User: The target is a predicted nuclease of the RNase H fold, HicB family, from Synergistales.
Target sequence: MSRSDRYRYPAILGYDVPTGRYYVLWPDLPGCTTTADTEDQALGNAQEAMSLHLWGMEDDGDPIPPPTPIQHLNLSEYEEDGNKFVVILVEIWMPSFRERMATKQRKEQVNASA
Starting nanobody, numbered sequentially: QVQLVESGGGLVQAGDSLRVSCAGSGFIFSKYAVGWFRQAPGKEREFVASINPLDITEYADSVRGRFTISRDNAESMMYLQMNSLKPEDTAVYYCAAKKLVYQIELIGEDDAYWGQGTQVTVSS

Folding the sequences together gives this model.
Amino acid sequence: MSRSDRYRYPAILGYDVPTGRYYVLWPDLPGCTTTADTEDQALGNAQEAMSLHLWGMEDDGDPIPPPTPIQHLNLSEYEEDGNKFVVILVEIWMPSFRERMATKQRKEQVNASA
Amino acid sequence: QVQLVESGGGLVQAGDSLRVSCAGSGFIFSKYAVGWFRQAPGKEREFVASINPLDITEYADSVRGRFTISRDNAESMMYLQMNSLKPEDTAVYYCAAKKLVYQIELIGEDDAYWGQGTQVTVSS
């Protein structure tokens, strides 16, 4: 399956009262999560966390699940007493991230050889 | 077969510094989030510090400003520099790793690879 230059997935941006932290979860990307102290940090973390997750799936040759269309998104699992949340769309541009990771890998190979 | 081996633990006095190390093998070290957890007698294991594949670090509030995590990807080593040690820092320190995780402190214990631990004891 060919990789895409752009990915867009729905995510749950919520607030966890016991910890006082914001969290981001992706219904379509199990294991992709992040938390932060502020909404702005959570949104920035979401960009990086999703990029890393998808880059790892591409690098491993894993099948990448399609994003769930908004009309089919099931939110019942995320509706809990006391927790506020919203659905956001997280969109990433992979070529820049892939170049960042390729540079890191090349640098590691040079250092390991030295 | 991922392996993690901690070293550098010991007995020190309050106010001292100590550096613990974690050697990784069987994986490409830079593709993993790596971190330190600790467990004192009668307590649950707690997060201490982490560094992810994007070189972003996180610290527990109890150690922030005193502990510094770092890693040497070329040597497959991770370090925890512990300054201004207190008796409450006494614990077994565990190295943990997981491939391509943004925040290792958020995953379950069964989802990460673990070392055997190294004992750090801080006497007053």

Model: All structures and effects on binding here are a model's predictions, not measurements.

User: Nanobody P53 in CDR2 rests on target L52, while Q103 in CDR3 hydrogen-bonds to target T34 and the T35 backbone. After P53→L/Q103→E, does the binder attach better?

Model: No, it is predicted to attach less well, with no reliable placement. Leucine may loosen CDR2, and glutamate cannot donate hydrogen bonds as glutamine does, but either could be responsible.

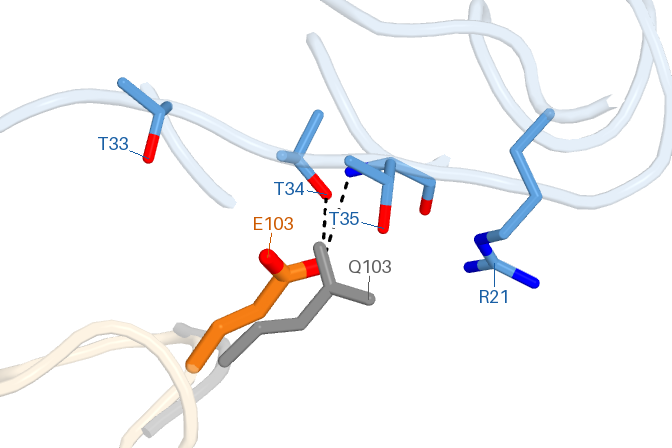
Q103→E beside target T33, T34 and T35, with the old side chain gray, the new orange and the target blue. Here and below, any dashes link polar atoms that lie close in one sampled model; only those that persist from model to model count as bonds in the text.

User: L54 in CDR2 lies against target E48 and F97. Does L54→Y/Q103→R sacrifice binding strength?

Model: Yes, predicted strength falls sharply, and the model cannot dock it with confidence. Both side chains grow, so crowding is plausible at either site.

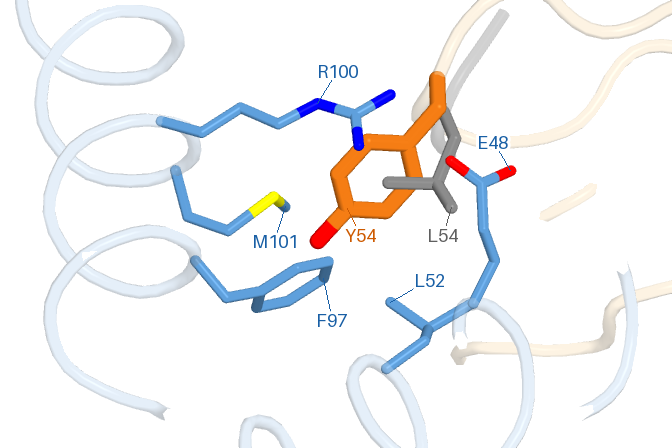
L54→Y overlaid on the earlier pose, near target E48 and F97.

User: V101 in CDR3 grazes target L52. Is V101→T/Q103→P predicted to be the better binder?

Model: No, it is predicted far worse, with no clear pose. Proline removes the amide that bonds to the target strand and may distort CDR3, though threonine could also contribute.

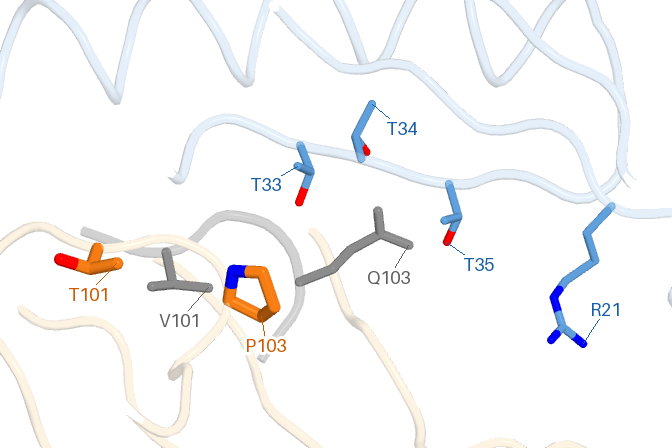
V101→T/Q103→P with target T33, T34 and T35.

User: In CDR2, D55 forms a salt bridge with target K104, and I56 brushes target E48. Describe how D55→Y/I56→G binds compared with the running best.

Model: It is expected to bind much more weakly, and its position is uncertain. Tyrosine gives up the charge pairing, and glycine may make the loop too flexible.

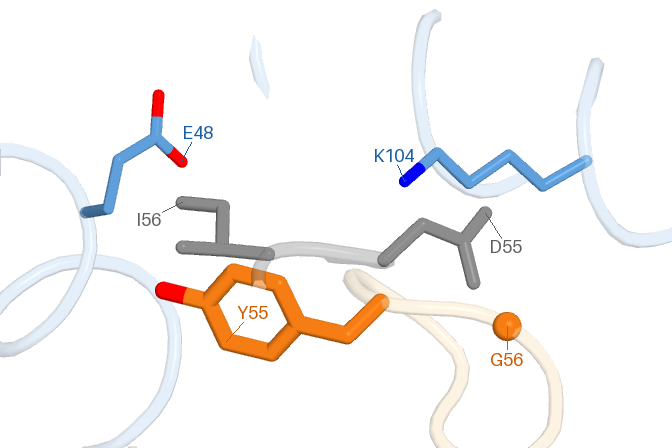
D55→Y/I56→G near target E48 and K104.

User: In CDR1, S30 hydrogen-bonds to target E108, and K31 pairs with target D59. Does S30→Y/K31→H improve attachment?

Model: No, predicted attachment is weaker. Y30 bonds to target Q105 instead, and H31 leans on target W55. These contacts perhaps fail to repay the lost salt bridge.

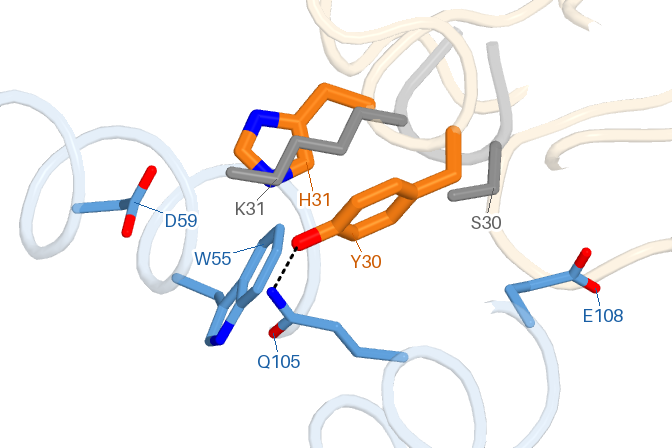
S30→Y/K31→H among target W55, D59, Q105 and E108.

User: K99 in CDR3 makes a salt bridge with target D60. Does P53→L/K99→D, which also replaces the proline against target L52, cost strength?

Model: Yes, the predicted loss is large, with no dependable pose. Aspartate probably repels target D60, but P53→L prevents assigning the loss to charge alone.

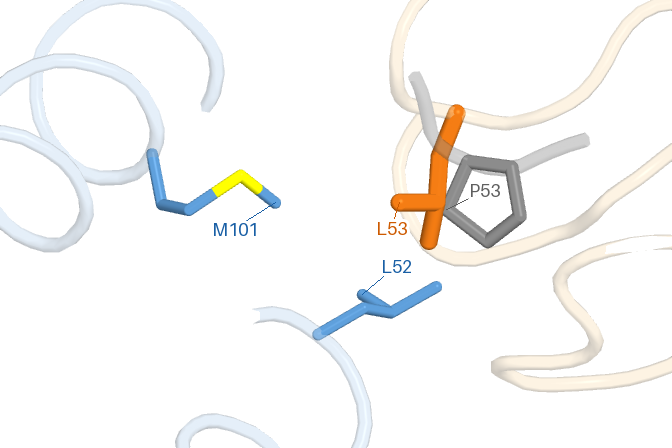
P53→L beside target L52 and M101.

User: Is L54→E alone, at the contact with target E48 and F97, predicted to bind better?

Model: No, far worse, and the model finds no convincing arrangement. A carboxylate likely suits neither the acidic E48 nor the nonpolar F97.

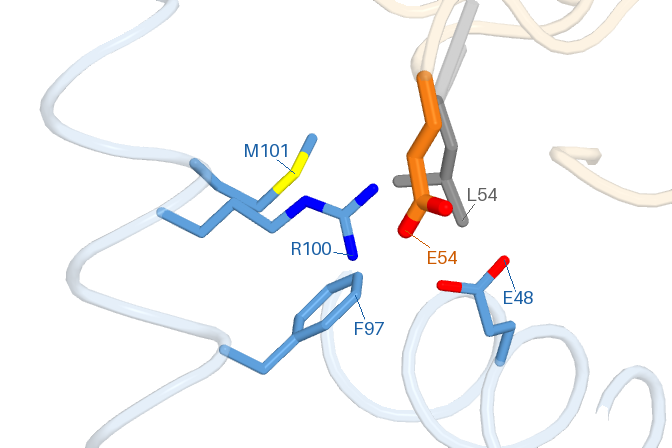
L54→E overlaid on the earlier pose, near target E48 and F97.

User: L100 in CDR3 sits against target L52, W55 and G56. How does L100→F compare with the running best?

Model: It is predicted to bind much more tightly and becomes the running best. F100 keeps those contacts and reaches target D59, although binder S30 loses its bond to target E108. The broad ring probably covers more of the helix surface left open by the target's small G56.

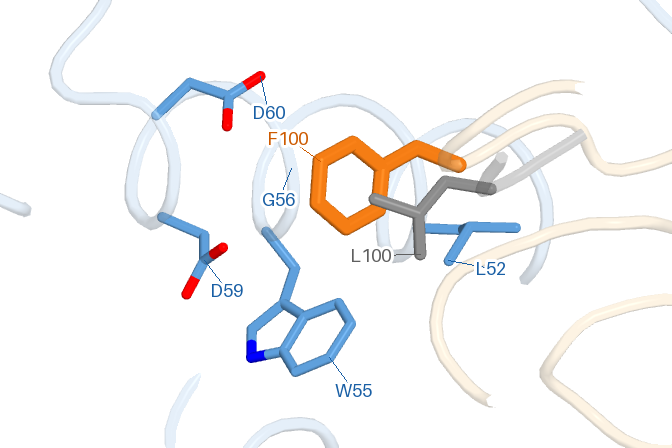
L100→F against target L52, W55, G56 and D59.

User: L106 in CDR3 lies along target T33, T34 and T35. Does changing it and the new phenylalanine, F100→Y/L106→Y, improve attachment?

Model: No, predicted attachment is about as before, so the running best stays. Y100 hydrogen-bonds to target D59 and D60 but leaves L52. Y106 bonds to target R21 but keeps only T35 of the threonines. Polar gains may offset lost packing.

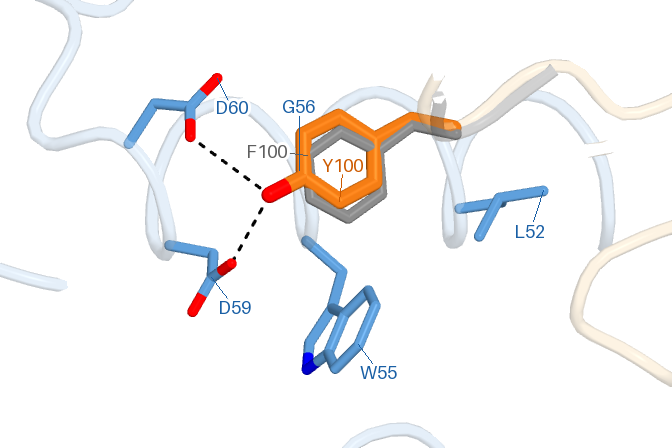
F100→Y near target W55, G56, D59 and D60.

User: Does D55→K, at the salt bridge with target K104, sacrifice strength?

Model: Yes, predicted strength drops steeply, and no trustworthy pose emerges. Attraction presumably turns into repulsion between lysines.

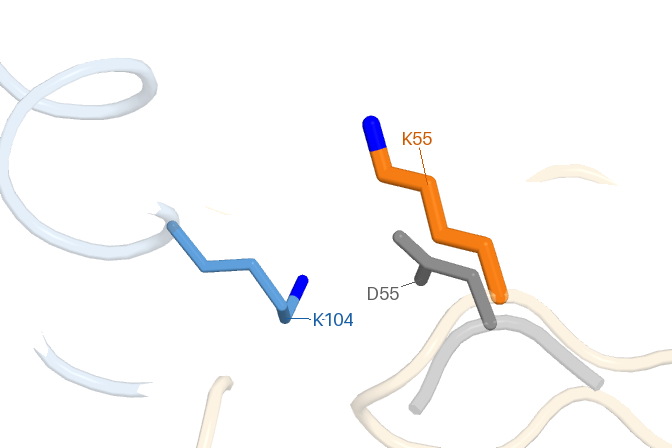
D55→K overlaid on the earlier pose, beside target K104.

User: Binder S30 now only skims target E108, while L106 covers the target's threonines. Is S30→A/L106→G predicted to be better?

Model: No, it is predicted worse. A30 still skims target E108, but G106 has no lasting contact. The lost leucine packing is the likelier cause, despite a new backbone hydrogen bond between binder P53 and target K104.

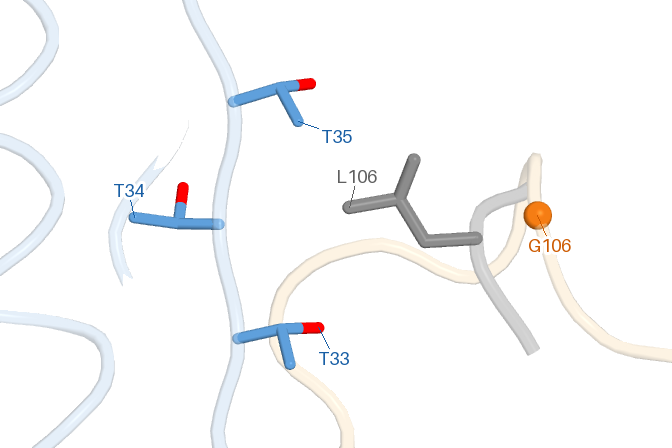
L106→G beside target T33, T34 and T35.

User: K98 in CDR3 has no steady target contact, whereas F100 covers target L52, W55, G56 and D59. Describe how K98→P/F100→R binds.

Model: It is expected to bind far more weakly. The binder shifts, placing R100 against target G31. Binder K31 switches from target D59 to D60, K99 loses its salt bridge, and Y102 loses its bond to target N45. Removing the ring or kinking the loop could explain the shift.

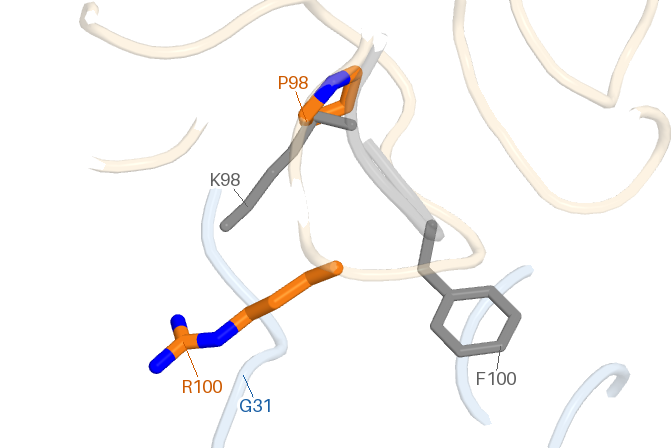
K98→P/F100→R near target G31, with the old binder overlaid on the new pose.

User: Y102 in CDR3 hydrogen-bonds to target N45 and E48 and also touches A49 and L52. Does Y102→R attach better?

Model: No, it is predicted to attach far less well, without a credible pose. Arginine could in principle pair with target E48, but the site seems to need tyrosine's combination of ring and hydroxyl.

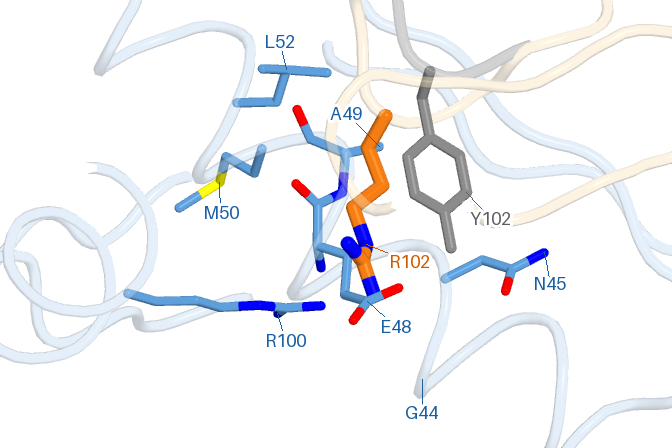
Y102→R overlaid on the earlier pose, among target N45, E48, A49 and L52.

User: Binder P53 touches target L52, and D55 pairs with target K104. Does P53→E/D55→W give up strength?

Model: Yes, a great deal in the prediction, and the placement is unresolved. A charge beside the nonpolar leucine and the loss of the salt bridge could each hurt.

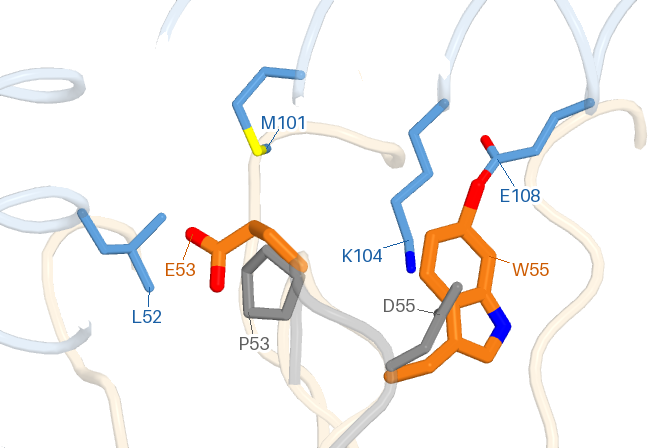
P53→E/D55→W near target L52 and K104.

User: I28 in CDR1 makes no lasting contact, and I56 only brushes target E48. Is I28→T/I56→Y the better binder?

Model: Yes, it is predicted better, and both mutations enter the running best. Y56 rests against target N45 and hydrogen-bonds to it, while binder E58 gains a salt bridge with target R21. T28 stays off the target, so tyrosine's longer reach is the likelier cause, though it is not tested alone.

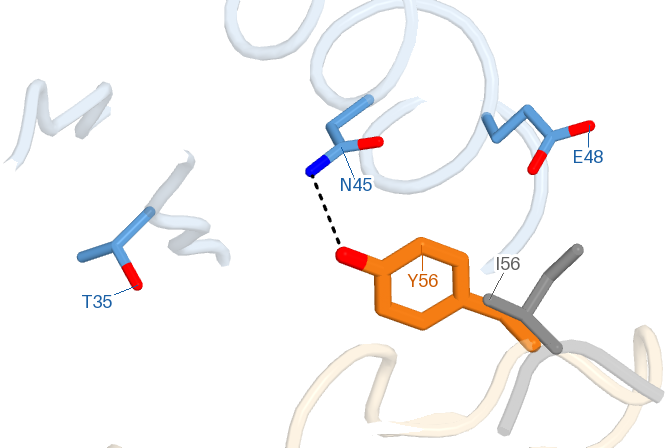
I56→Y near target T35, N45 and E48.

User: Binder S30 grazes target E108, and D110 in CDR3 has no steady contact. How does S30→R/D110→E compare with the running best?

Model: It is predicted to bind more tightly, and both mutations are kept. R30 lies against target Q105 and hydrogen-bonds to it, E110 stays clear, and framework A74 loses contact with target A112. Reaching Q105 may help, but Y30 also does so in a weaker variant lacking K31, so the credit is uncertain.

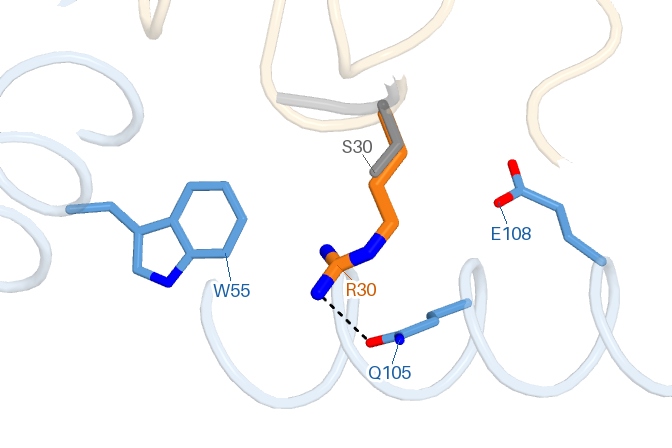
S30→R near target W55, Q105 and E108.

User: Does L106→H, at the contact with target T33, T34 and T35, improve attachment?

Model: No, predicted attachment is much weaker. H106 hydrogen-bonds to target T35 but leaves T33 and T34, and binder Y56 loses its hold on target N45. Leucine's broader packing seems preferable, though these contacts do not fully explain why the tyrosine variant holds up.

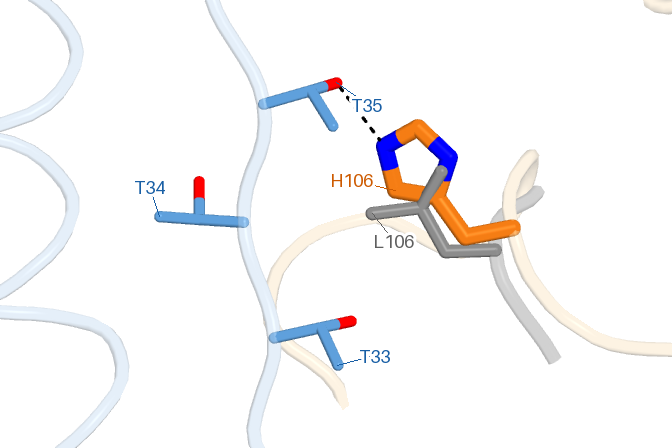
L106→H beside target T33, T34 and T35.

User: Binder D55 pairs with target K104, and F100 now covers target W55, G56 and D59. Does D55→E/F100→T sacrifice strength?

Model: Yes, the predicted loss is severe, and docking is unreliable. Threonine is probably too small to replace the ring. Glutamate keeps the charge, but its extra length might also matter.

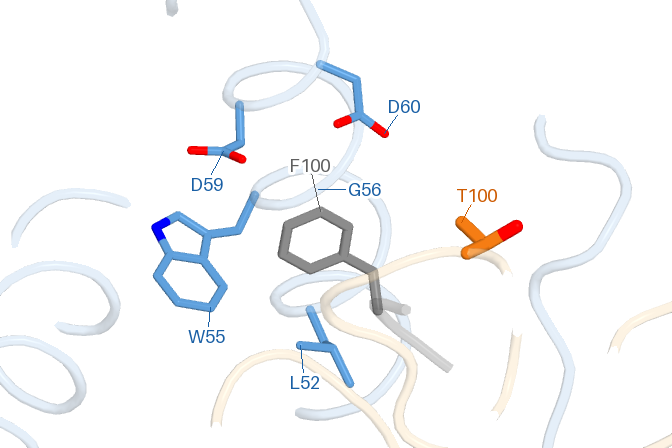
F100→T overlaid on the earlier pose, near target W55, G56 and D59.

User: Binder L54 now nestles among target E48, F97, R100 and M101, and Y56 bonds to target N45. Is L54→K/Y56→W predicted to be better?

Model: No, it is predicted far worse, with no settled pose. Lysine brings charge into a partly nonpolar pocket beside target R100, and tryptophan is bulkier and lacks the hydroxyl. Either may be costly.

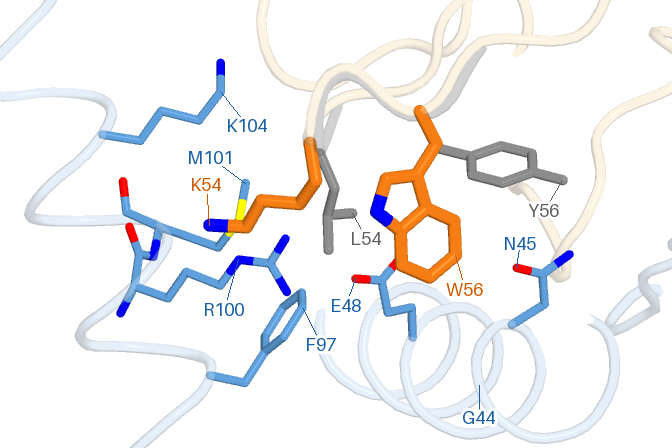
L54→K/Y56→W overlaid on the earlier pose, near target N45, E48, F97 and R100.

User: Which design is best overall?

Model: The one carrying I28→T/S30→R/I56→Y/L100→F/D110→E, predicted to bind far better than the start, with a confidently modelled interface.
Final sequence: QVQLVESGGGLVQAGDSLRVSCAGSGFTFRKYAVGWFRQAPGKEREFVASINPLDYTEYADSVRGRFTISRDNAESMMYLQMNSLKPEDTAVYYCAAKKFVYQIELIGEEDAYWGQGTQVTVSS

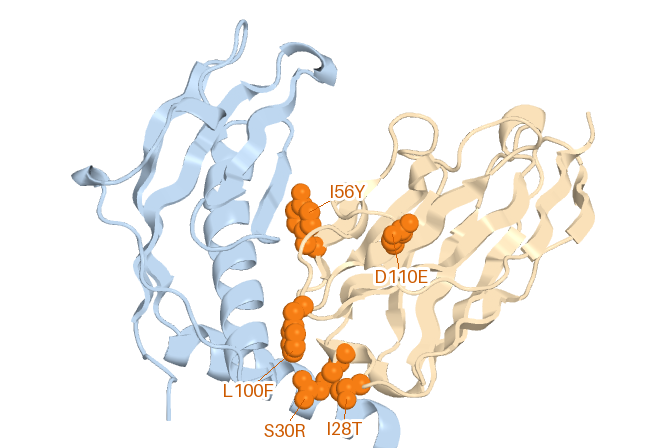
The final complex, with the target pale blue, the binder pale orange and the changed side chains as orange spheres.

User: What does this target want from a binder?

Model: The predictions favor aromatics along the target's N45 to D60 helix: phenylalanine at binder position 100 over W55 and G56, and tyrosine at 102 bonding to N45 and E48. They also favor leucine at binder 54 against target F97 and at 106 along the threonine strand, and aspartate at 55 facing target K104.

With evidence only from combined mutations, they support binder K31 and K99 opposite target D59 and D60, P53 against L52, Q103 bonding to the strand, Y56 at N45 and R30 at Q105.

The clearest things to avoid in the binder are an acid at 54, a positive charge at 55, arginine at 102 and histidine at 106. Trading close packing for a new hydrogen bond brings no predicted gain in these variants.